# Antibody variants against a bacterial lipoyl-binding domain-containing protein

Target, a bacterial lipoyl-binding domain-containing protein: MSTSDLLSEMPGSVVSIEKTVGDSVEADETILVIEAMKMEIPVAAPRAGKISTILVGPGDQISEGQKLAVIEF

Starting antibody Fv, numbered sequentially along each chain: VH: EVQLVQSGAEVKKPGESLKISCKGSGYDSKMYPIGWVRQMPGKGLEWMGYILPVISYTRYSEKFKVQVTISADKSISTAYLQWSSLKASDTAMYYCARADEIEGYVVLGAVWGQGTLVTVSS VL: DIVMTQTPLSLSVTPGQPASISCRSSQSLVNKDGNNDLHWYLQKPGQSPQLLIYEASNRFSGVPDRFSGSGSGTDFTLKISRVEAEDVGVYYCMQDGEAPYTFGQGTKVEIK

In silico complex, binder last:
């Protein structure tokens, strides 16, 4: 069992969560949307897998490098 | 202290390619969106698109998304606007403009480059 | 796209007199924090645009206090209490609340 962390590349806030724990995702499929510098930025799966954990919710402030979700593959 | 310096004026023929640049100076410019604005001769300002260099995220105005490519090289704090095949109608002044945070507000046209005049004529 | 409509498109002002420029957006520019994502720029002849007013009503650093912005939602106004020769150029409003970000058509201010 391998895991991949979904990390934020910048500070911002969570706009929406597009998936739920247990969902299967493809590479580049949007998992959540953040707002940074007035832009809504989709945060996509780096690879195909299944979402095992979502660590944030709408409205949460996030930091650069913060873990947002964990994907099993 | 933030400055945007654009590449020099260009005179081109239809069908030629062109890549113009916008080099930023200032701390960690890759975290701030850089946008491109067109001003056709005697006309107003039109937002073309922008890039957030840290993640290479681009957003284009629908009018421009098949006409130009916006890119960046964050290692040298430089954004680019590129045409694969210029048309006479691309004759315009092109500005880059950067976001900044002013008194806690994000303003996307806070800092402007000096402009790059592109003339396309046969 | 949010359409930004400026009136008038041209304004000829006697030096020392006030000027007023209107900007109307096709939808509200109030963001989630209750602020207006509306900015004003001046493009002097032969120059790049420069920021004058941000978030509808805040003067940018170095901008004279004869410039003021007001309005909320869809209707915004830039006022110059006493126009000086250095104020000539084209004034633009711009919204950055929703992509694609859009400018008004511009208002050319001249001294008569």
């Amino acid at each position: 069992m391998s895991t991949s962390d979904l990390l934020s590349e910048m500070p911002g806030s969570v706009v929406s969560i597009e998936k739920t724990v247990g969902d299967s995702v493809e590479a580049d499929e949007t998992i959540l949307v953040i707002e940074a510098m007035k832009m809504e930025i989709p945060v996509a799966a780096p690879r195909a897998g299944k979402i095992s954990t979502i660590l944030v919710g709408p409205g949460d402030q996030i930091s650069e490098g913060q873990k947002l979700a964990v994907i099993e593959f | 202290e933030v400055q945007l310096v654009q590449s020099g004026a260009e005179v081109k023929k239809p069908g030629e390619s062109l890549k113009i640049s916008c080099k930023g100076s200032g701390y960690d410019s890759k975290m701030y969106p850089i946008g491109w604005v067109r001003q056709m001769p005697g006309k107003g300002l039109e937002w073309m698109g922008y890039i957030l260099p840290v993640i290479s995220y681009t957003r284009y105005s629908e009018k421009f998304k098949v006409q130009v490519t916006i890119s960046a090289d964050k290692s040298i704090s430089t954004a680019y606007l590129q045409w694969s095949s210029l048309k006479a109608s691309d004759t315009a002044m092109y500005y880059c403009a950067r976001a900044d945070e002013i008194e806690g507000y994000v303003v996307l046209g806070a800092v402007w480059g000096q402009g790059t005049l592109v003339t396309v004529s046969s | 796209d949010i359409v930004m409509t400026q009136t008038p498109l041209s304004l000829s002002v006697t030096p020392g007199q006030p000027a007023s420029i209107s900007c109307r957006s096709s939808q509200s520019l109030v963001n989630k924090d209750g602020n207006n994502d509306l900015h004003w720029y001046l493009q002097k002849p032969g120059q790049s645009p420069q920021l004058l007013i941000y978030e509808a009503s805040n003067r940018f650093s170095g901008v004279p206090d004869r410039f003021s912005g007001s309005g909320s939602g869809t209707d915004f106004t830039l006022k110059i209490s006493r126009v000086e020769a250095e104020d000539v150029g084209v004034y633009y409003c711009m919204q950055d609340g929703e992509a694609p970000y859009t400018f008004g058509q511009g208002t050319k201010v001249e001294i008569k």

Nothing here was measured, and all structures and binding effects are computational predictions.

## 1. Heavy-chain Tyr50→Asn, Ile55→Val and Val106→Ile

Given heavy-chain Tyr50→Asn, Ile55→Val and Val106→Ile, the model expected much better binding than at the start. Each position kept its target partners: Met39 for Asn50, Glu9 and Ile41 for Val55, and Met37 and Lys38 for Ile106. Heavy-chain Arg59 now reached target Met39, while heavy-chain Met31 left target Met10.

Removing the bulky ring at position 50 may have let CDR-H2 settle around Met39, though this variant could not apportion the credit. It became the incumbent, with all three mutations carried forward.

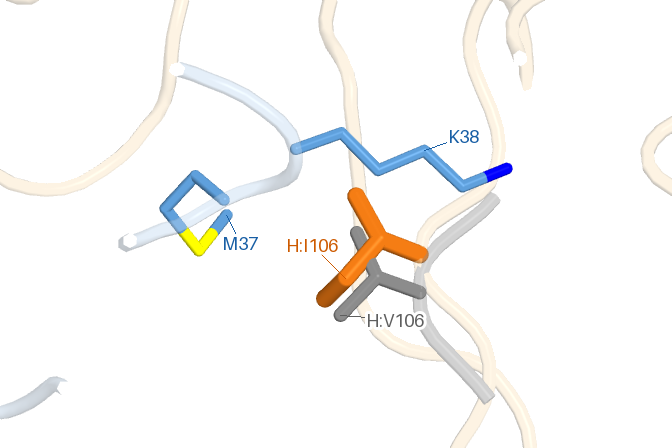
Heavy-chain Val106→Ile, with the old side chain gray, the new one orange, and target Met37 and Lys38 blue. These views use one predicted model apiece and draw its polar contacts as dashes; some don't hold up in repeat predictions, and the text doesn't count them.

## 2. Heavy-chain Val54→Lys and Tyr57→Trp, light-chain His39→Trp

With heavy-chain Val54→Lys and Tyr57→Trp plus light-chain His39→Trp, the predicted interaction suffered badly. Lys54 gained a salt bridge to target Glu64 and leaned on Met10, but Trp57 lost the tyrosine's contact with target Met39. The backbone hydrogen bond from heavy-chain Ile106 to target Lys38 also went, as did the salt bridge from light-chain Lys32 to target Glu35. The larger side chains may have shifted the whole fit, and the incumbent stayed.

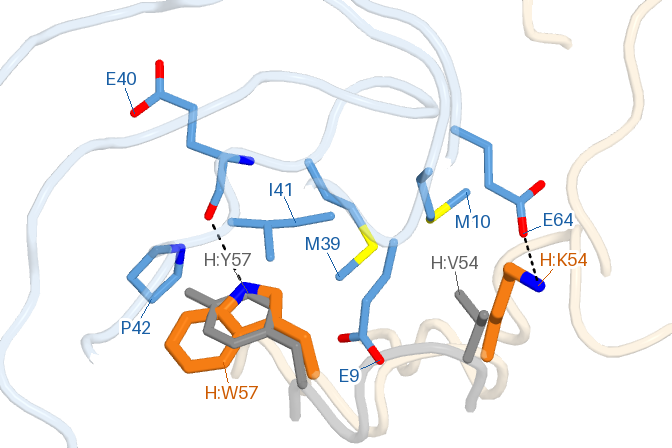
Heavy-chain Tyr57→Trp and Val54→Lys, with target residues including Met10, Met39, Ile41 and Glu64.

## 3. Heavy-chain Pro33→Trp and Arg59→Met

When heavy-chain Pro33→Trp and Arg59→Met were introduced, the modelled complex was far weaker. In the incumbent, Pro33 of CDR-H1 lay against target Met37 and Met39, and Arg59 also touched Met39. The variant could not be placed reliably, so its contacts were unknown. An indole plausibly would not fit in the proline's space, but either mutation could have been responsible.

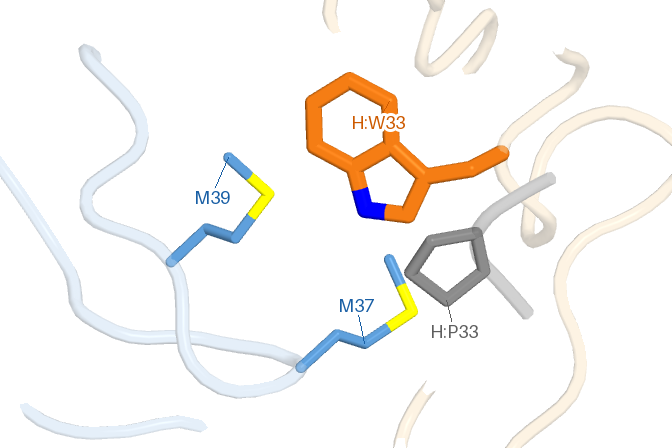
Heavy-chain Pro33→Trp beside target Met37 and Met39.

## 4. Heavy-chain Asp28→Ile, Asn50→Tyr and Tyr105→Val

Swapping in heavy-chain Asp28→Ile, Asn50→Tyr and Tyr105→Val gave a weaker predicted binder. Positions 28 and 105 had no lasting contact with the target before or after. The restored Tyr50 still met target Met39, but heavy-chain Arg59 no longer did, and light-chain Glu55 lost its salt bridge to target Lys38. As the only interface mutation, Tyr50 was the natural suspect.

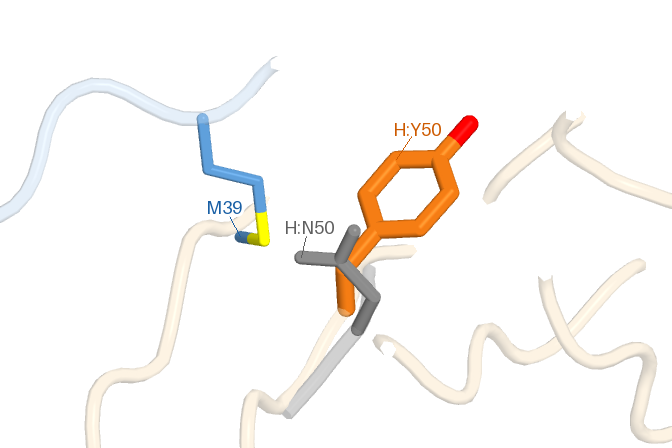
Heavy-chain Asn50→Tyr beside target Met39.

## 5. Heavy-chain Leu52→Gly

Given heavy-chain Leu52→Gly, expected binding was greatly diminished. This CDR-H2 leucine had sat among target Met10, Met39 and Ile41, and without it no dependable binding geometry emerged. Glycine probably left that hydrophobic patch uncovered and may also have loosened the loop.

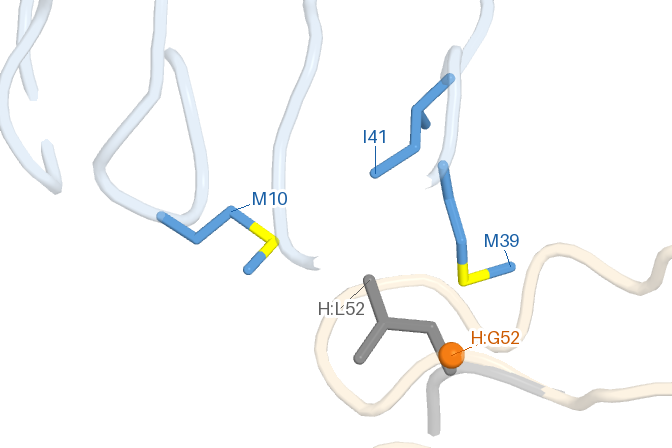
Heavy-chain Leu52→Gly laid onto the incumbent's pose, with target Met10, Met39 and Ile41.

## 6. Heavy-chain Ser29→Phe and Leu108→Gln

With heavy-chain Ser29→Phe and Leu108→Gln, the predicted interaction benefited. In CDR-H3, Leu108 had made no consistent contact, whereas Gln108 hydrogen-bonded to the backbone of target Met37. An amide can satisfy an exposed loop backbone as a leucine side chain cannot, which offered a likely explanation. Position 29 stayed off the interface, though an indirect contribution remained possible. Both mutations entered the incumbent.

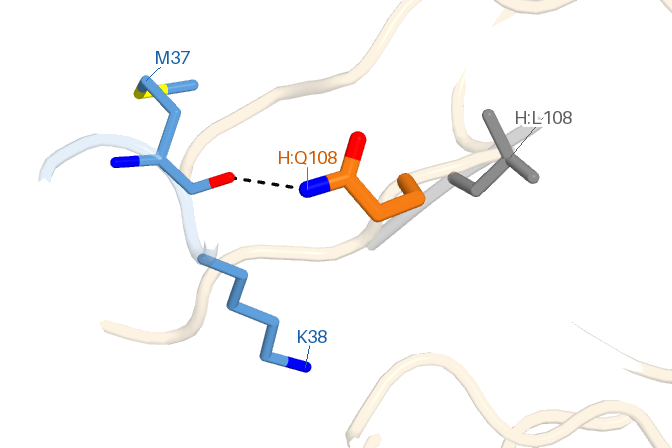
Heavy-chain Leu108→Gln beside target Met37 and Lys38.

## 7. Heavy-chain Glu103→Asp, light-chain Glu98→His

When heavy-chain Glu103→Asp and light-chain Glu98→His were introduced, the computed complex was essentially no different. These CDR-H3 and CDR-L3 positions did not engage the target with either old or new side chains, and neither mutation was kept.

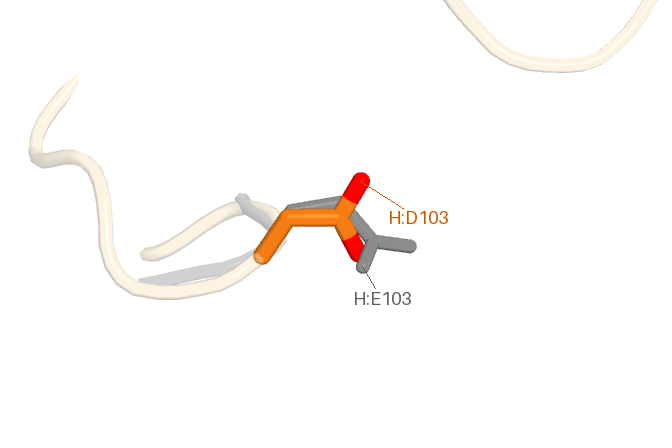
Heavy-chain Glu103→Asp, with no target residue near enough to draw.

## 8. Heavy-chain Asn50→Tyr and Ile106→Val

With heavy-chain Asn50→Tyr and Ile106→Val swapped in, the antibody ended up a weaker predicted binder. Val106 preserved the contacts with target Met37 and Lys38, including the backbone hydrogen bond. Tyr50 stayed on target Met39, but heavy-chain Arg59 again came away from it, while heavy-chain Tyr57 added packing against target Glu40. The resemblance to variant 4 pointed toward position 50.

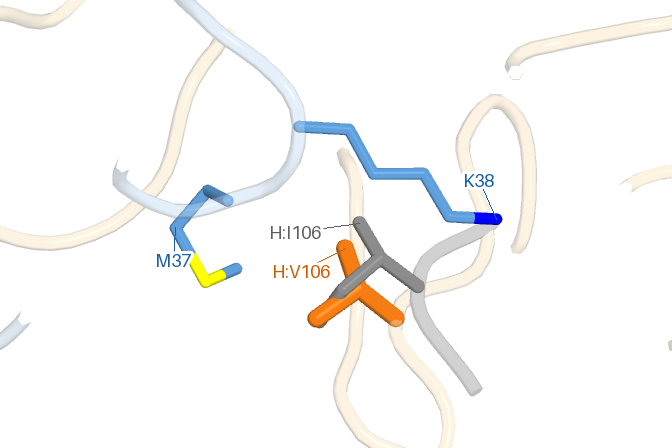
Heavy-chain Ile106→Val beside target Met37 and Lys38.

## 9. Heavy-chain Asn50→Tyr

Given heavy-chain Asn50→Tyr alone, the model expected sharply diminished binding. Tyr50 touched target Met39 as the asparagine had, but heavy-chain Tyr57 and Arg59 both lost hold of that methionine. This isolated the tyrosine as unfavorable, probably because its ring crowded its neighbors. The contacts did not establish why the penalty was larger than in variant 8.

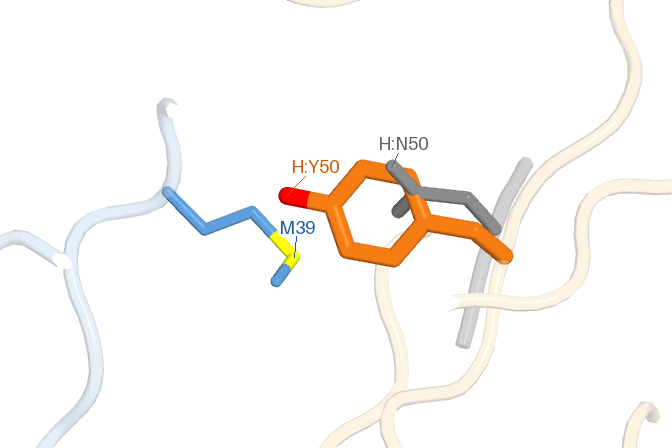
Heavy-chain Asn50→Tyr with target Met39.

## 10. Light-chain Tyr101→Asn

The modelled interaction between the target and the light-chain Tyr101→Asn variant was largely unaffected. This CDR-L3 tyrosine had only grazed target Lys38, so little seemed to be lost when the shorter asparagine fell out of reach. The incumbent kept its tyrosine.

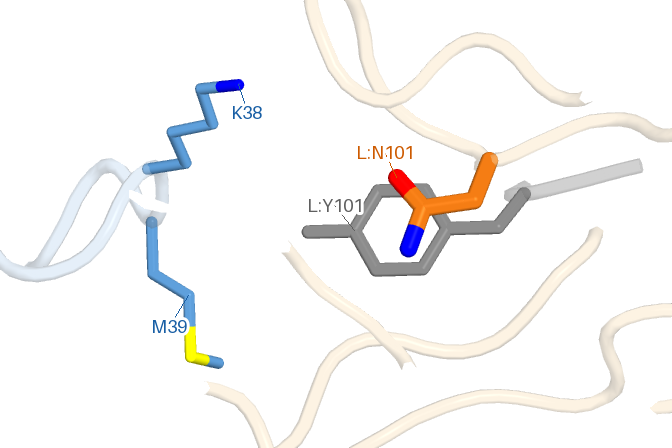
Light-chain Tyr101→Asn near target Lys38 and Met39.

## 11. Heavy-chain Val55→Leu and Tyr57→Arg

When heavy-chain Val55→Leu and Tyr57→Arg were introduced, the predicted complex was much weaker. Leu55 retained target Glu9 and added Ile41. Arg57 kept target Met39, Pro42 and the hydrogen bond to the Glu40 backbone, but lost Ile41. A flexible, charged side chain probably covered this largely nonpolar strand less well than tyrosine, although the two mutations were not separated.

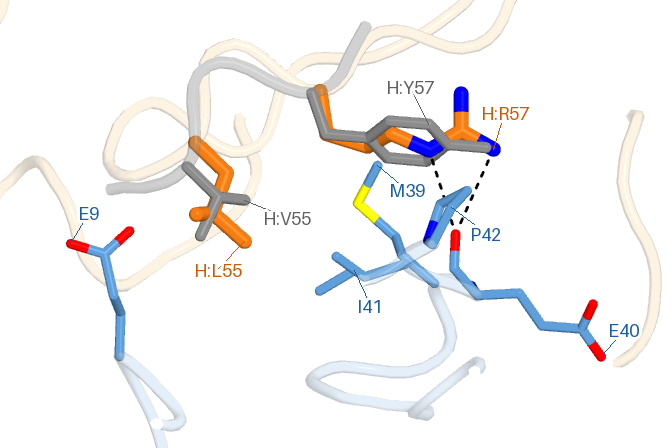
Heavy-chain Tyr57→Arg and Val55→Leu with target Glu9 and Met39 through Pro42.

## 12. Heavy-chain Tyr32→Phe, Val54→Leu and Arg59→Tyr

Swapping in heavy-chain Tyr32→Phe, Val54→Leu and Arg59→Tyr left a weaker binder in the model. Phe32 stayed against target Met37, and Leu54 made fuller contact with target Met10 than valine had. Tyr59, however, only brushed target Met39, where arginine had rested against it. That loss may have outweighed the gain, but no single mutation could be blamed.

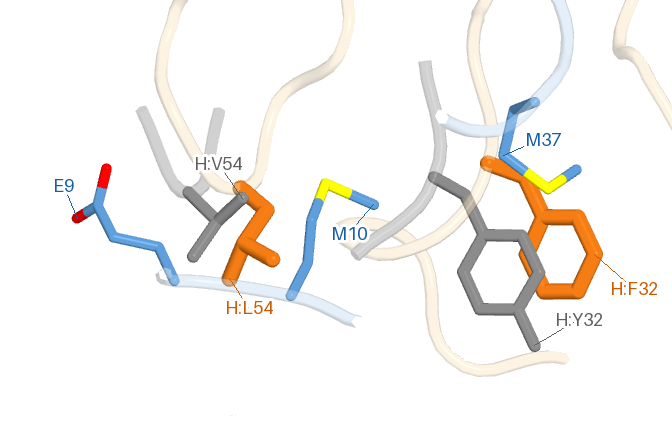
Heavy-chain Val54→Leu and Tyr32→Phe with target Glu9, Met10 and Met37.

## 13. Light-chain Phe60→Ala

Given light-chain Phe60→Ala, expected binding was essentially unaltered. Neither the ring nor the methyl group at this CDR-L2 position made lasting contact with the target, and the incumbent stood.

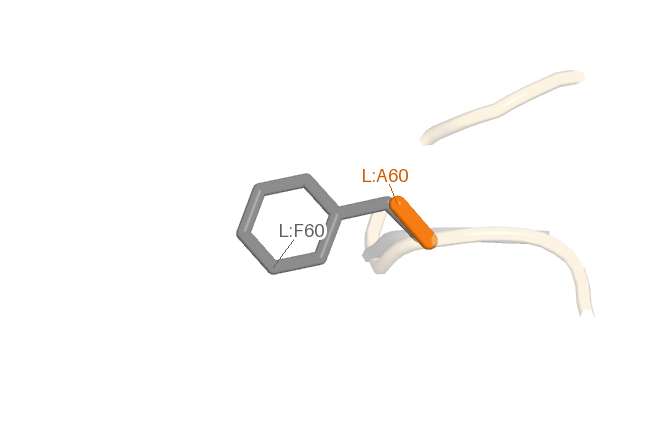
Light-chain Phe60→Ala, with no target residue close enough to show.

## 14. Heavy-chain Asn50→Leu

The computed interaction with the heavy-chain Asn50→Leu variant was about the same, and the mutation was not kept. Leucine maintained the contact with target Met39, although heavy-chain Arg59 left that residue and heavy-chain Leu52 left target Ile41. Packing against target Lys38 passed from light-chain Asp96 to light-chain Asp37.

Position 50 therefore did not need to be polar, and losing the Arg59 contact could not by itself explain the tyrosine penalty. Size or shape seemed the better explanation.

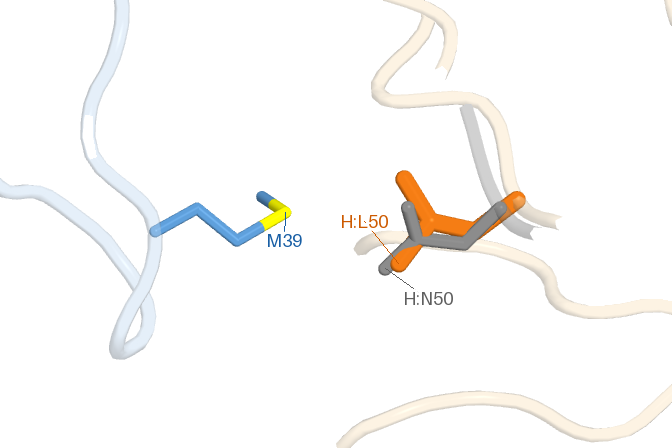
Heavy-chain Asn50→Leu beside target Met39.

## 15. Heavy-chain Ile106→Glu and Gln108→Ile, light-chain His39→Ser

When heavy-chain Ile106→Glu and Gln108→Ile were introduced with light-chain His39→Ser, the modelled complex was far weaker. Glu106 still lay against target Met37 and Lys38 and hydrogen-bonded to their backbone. Ile108 lost the glutamine's bond to Met37, and Ser39 lost a glancing contact with Lys38. The missing bond may have hurt, as may an extra carboxylate near the acidic light-chain residues already surrounding that lysine.

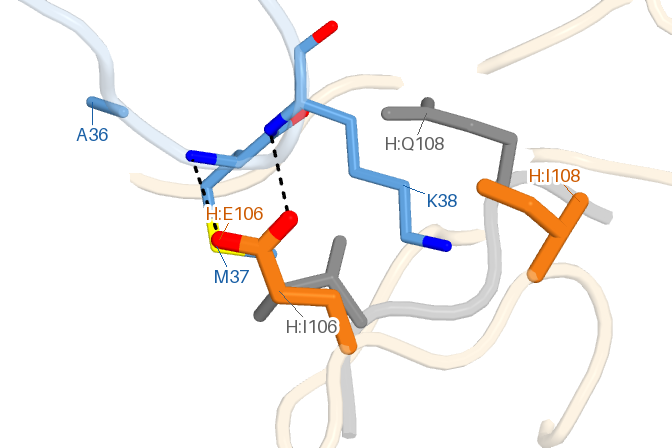
Heavy-chain Ile106→Glu and Gln108→Ile with target Ala36, Met37 and Lys38.

## 16. Heavy-chain Gly109→Leu

Swapping in heavy-chain Gly109→Leu produced a stronger predicted binder, which became the incumbent. The contacts did not explain this. Position 109 remained off the interface, while heavy-chain Asn50 and Leu52 lost contact with target Met39, and light-chain Asp96 kept only its salt bridge to target Lys38. Leucine might have steadied CDR-H3, but that was conjecture.

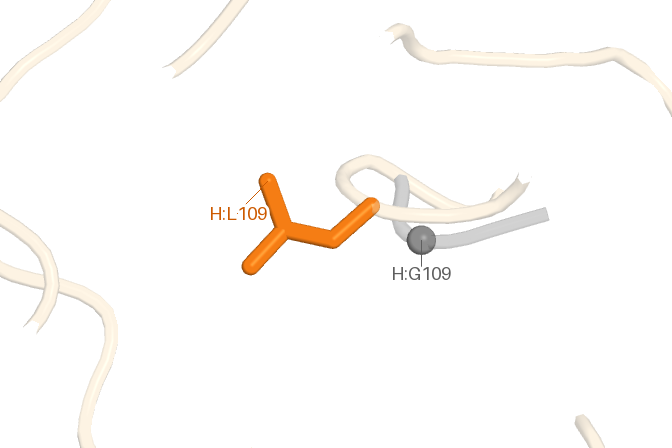
Heavy-chain Gly109→Leu, with no target residue near enough to draw.

## 17. Light-chain Tyr101→Asn

Given light-chain Tyr101→Asn on the new incumbent, the model expected roughly unaltered binding. Here the tyrosine had skimmed target Met39, and asparagine made no consistent contact, while heavy-chain Leu52 returned to that methionine. The ring again looked dispensable, but the mutation was not adopted.

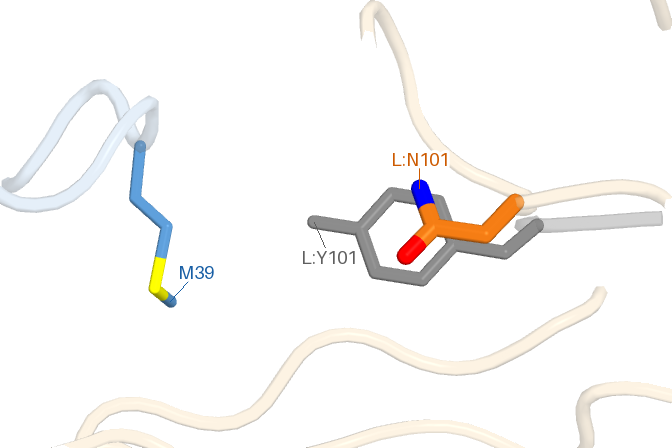
Light-chain Tyr101→Asn near target Met39.

## 18. Heavy-chain Ile106→Val

The predicted interaction with the heavy-chain Ile106→Val variant was essentially unaffected, and isoleucine stayed. Valine covered target Met37 and Lys38 and preserved the backbone hydrogen bond to Lys38. The extra carbon thus mattered little in this background, consistent with Tyr50 having caused the loss in variant 8.

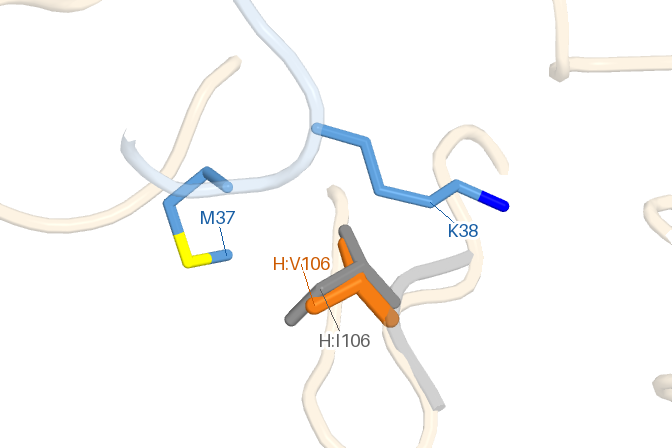
Heavy-chain Ile106→Val with target Met37 and Lys38.

## The overall best design and what the predictions favored

Variant 16 was the best design, with far better predicted binding than the start. It carried heavy-chain Ser29→Phe, Tyr50→Asn, Ile55→Val, Val106→Ile, Leu108→Gln and Gly109→Leu, and its interface was modelled with confidence.

Final sequence: VH: EVQLVQSGAEVKKPGESLKISCKGSGYDFKMYPIGWVRQMPGKGLEWMGNILPVVSYTRYSEKFKVQVTISADKSISTAYLQWSSLKASDTAMYYCARADEIEGYIVQLAVWGQGTLVTVSS VL: DIVMTQTPLSLSVTPGQPASISCRSSQSLVNKDGNNDLHWYLQKPGQSPQLLIYEASNRFSGVPDRFSGSGSGTDFTLKISRVEAEDVGVYYCMQDGEAPYTFGQGTKVEIK

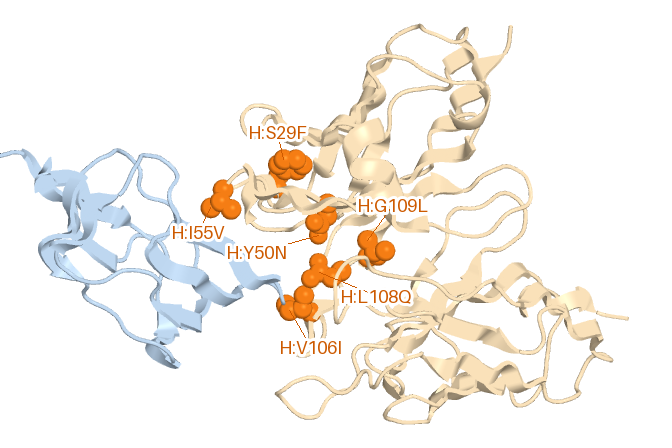
The final complex, with the target pale blue, the antibody pale orange, and side chains that differ from the start as orange spheres.

The predictions favored a heavy chain that covered the target's methionine-rich surface without crowding it. Tyr32 and Pro33 lay on target Met37, while Pro33, Tyr57 and Arg59 surrounded Met39. Hydrophobic Leu52 covered target Met10 and Ile41, Val55 met Glu9, and the Tyr57 ring extended along Ile41 and Pro42. Position 50 suited a medium-sized residue such as asparagine or leucine. In CDR-H3, the favored arrangement was isoleucine or valine at 106, glutamine at 108 to bond with the target backbone, and leucine over glycine at 109.

The light chain supplied complementary charge, with Asp37, Glu55 and Asp96 around target Lys38, and Lys32 opposite target Glu35, although none of these was mutated to test it.

The clearest things to avoid were tyrosine at heavy-chain position 50 and glycine at 52. The predictions also disfavored combinations containing heavy-chain Trp33, Trp57, Arg57, Tyr59 or Glu106, though their individual costs remained unresolved.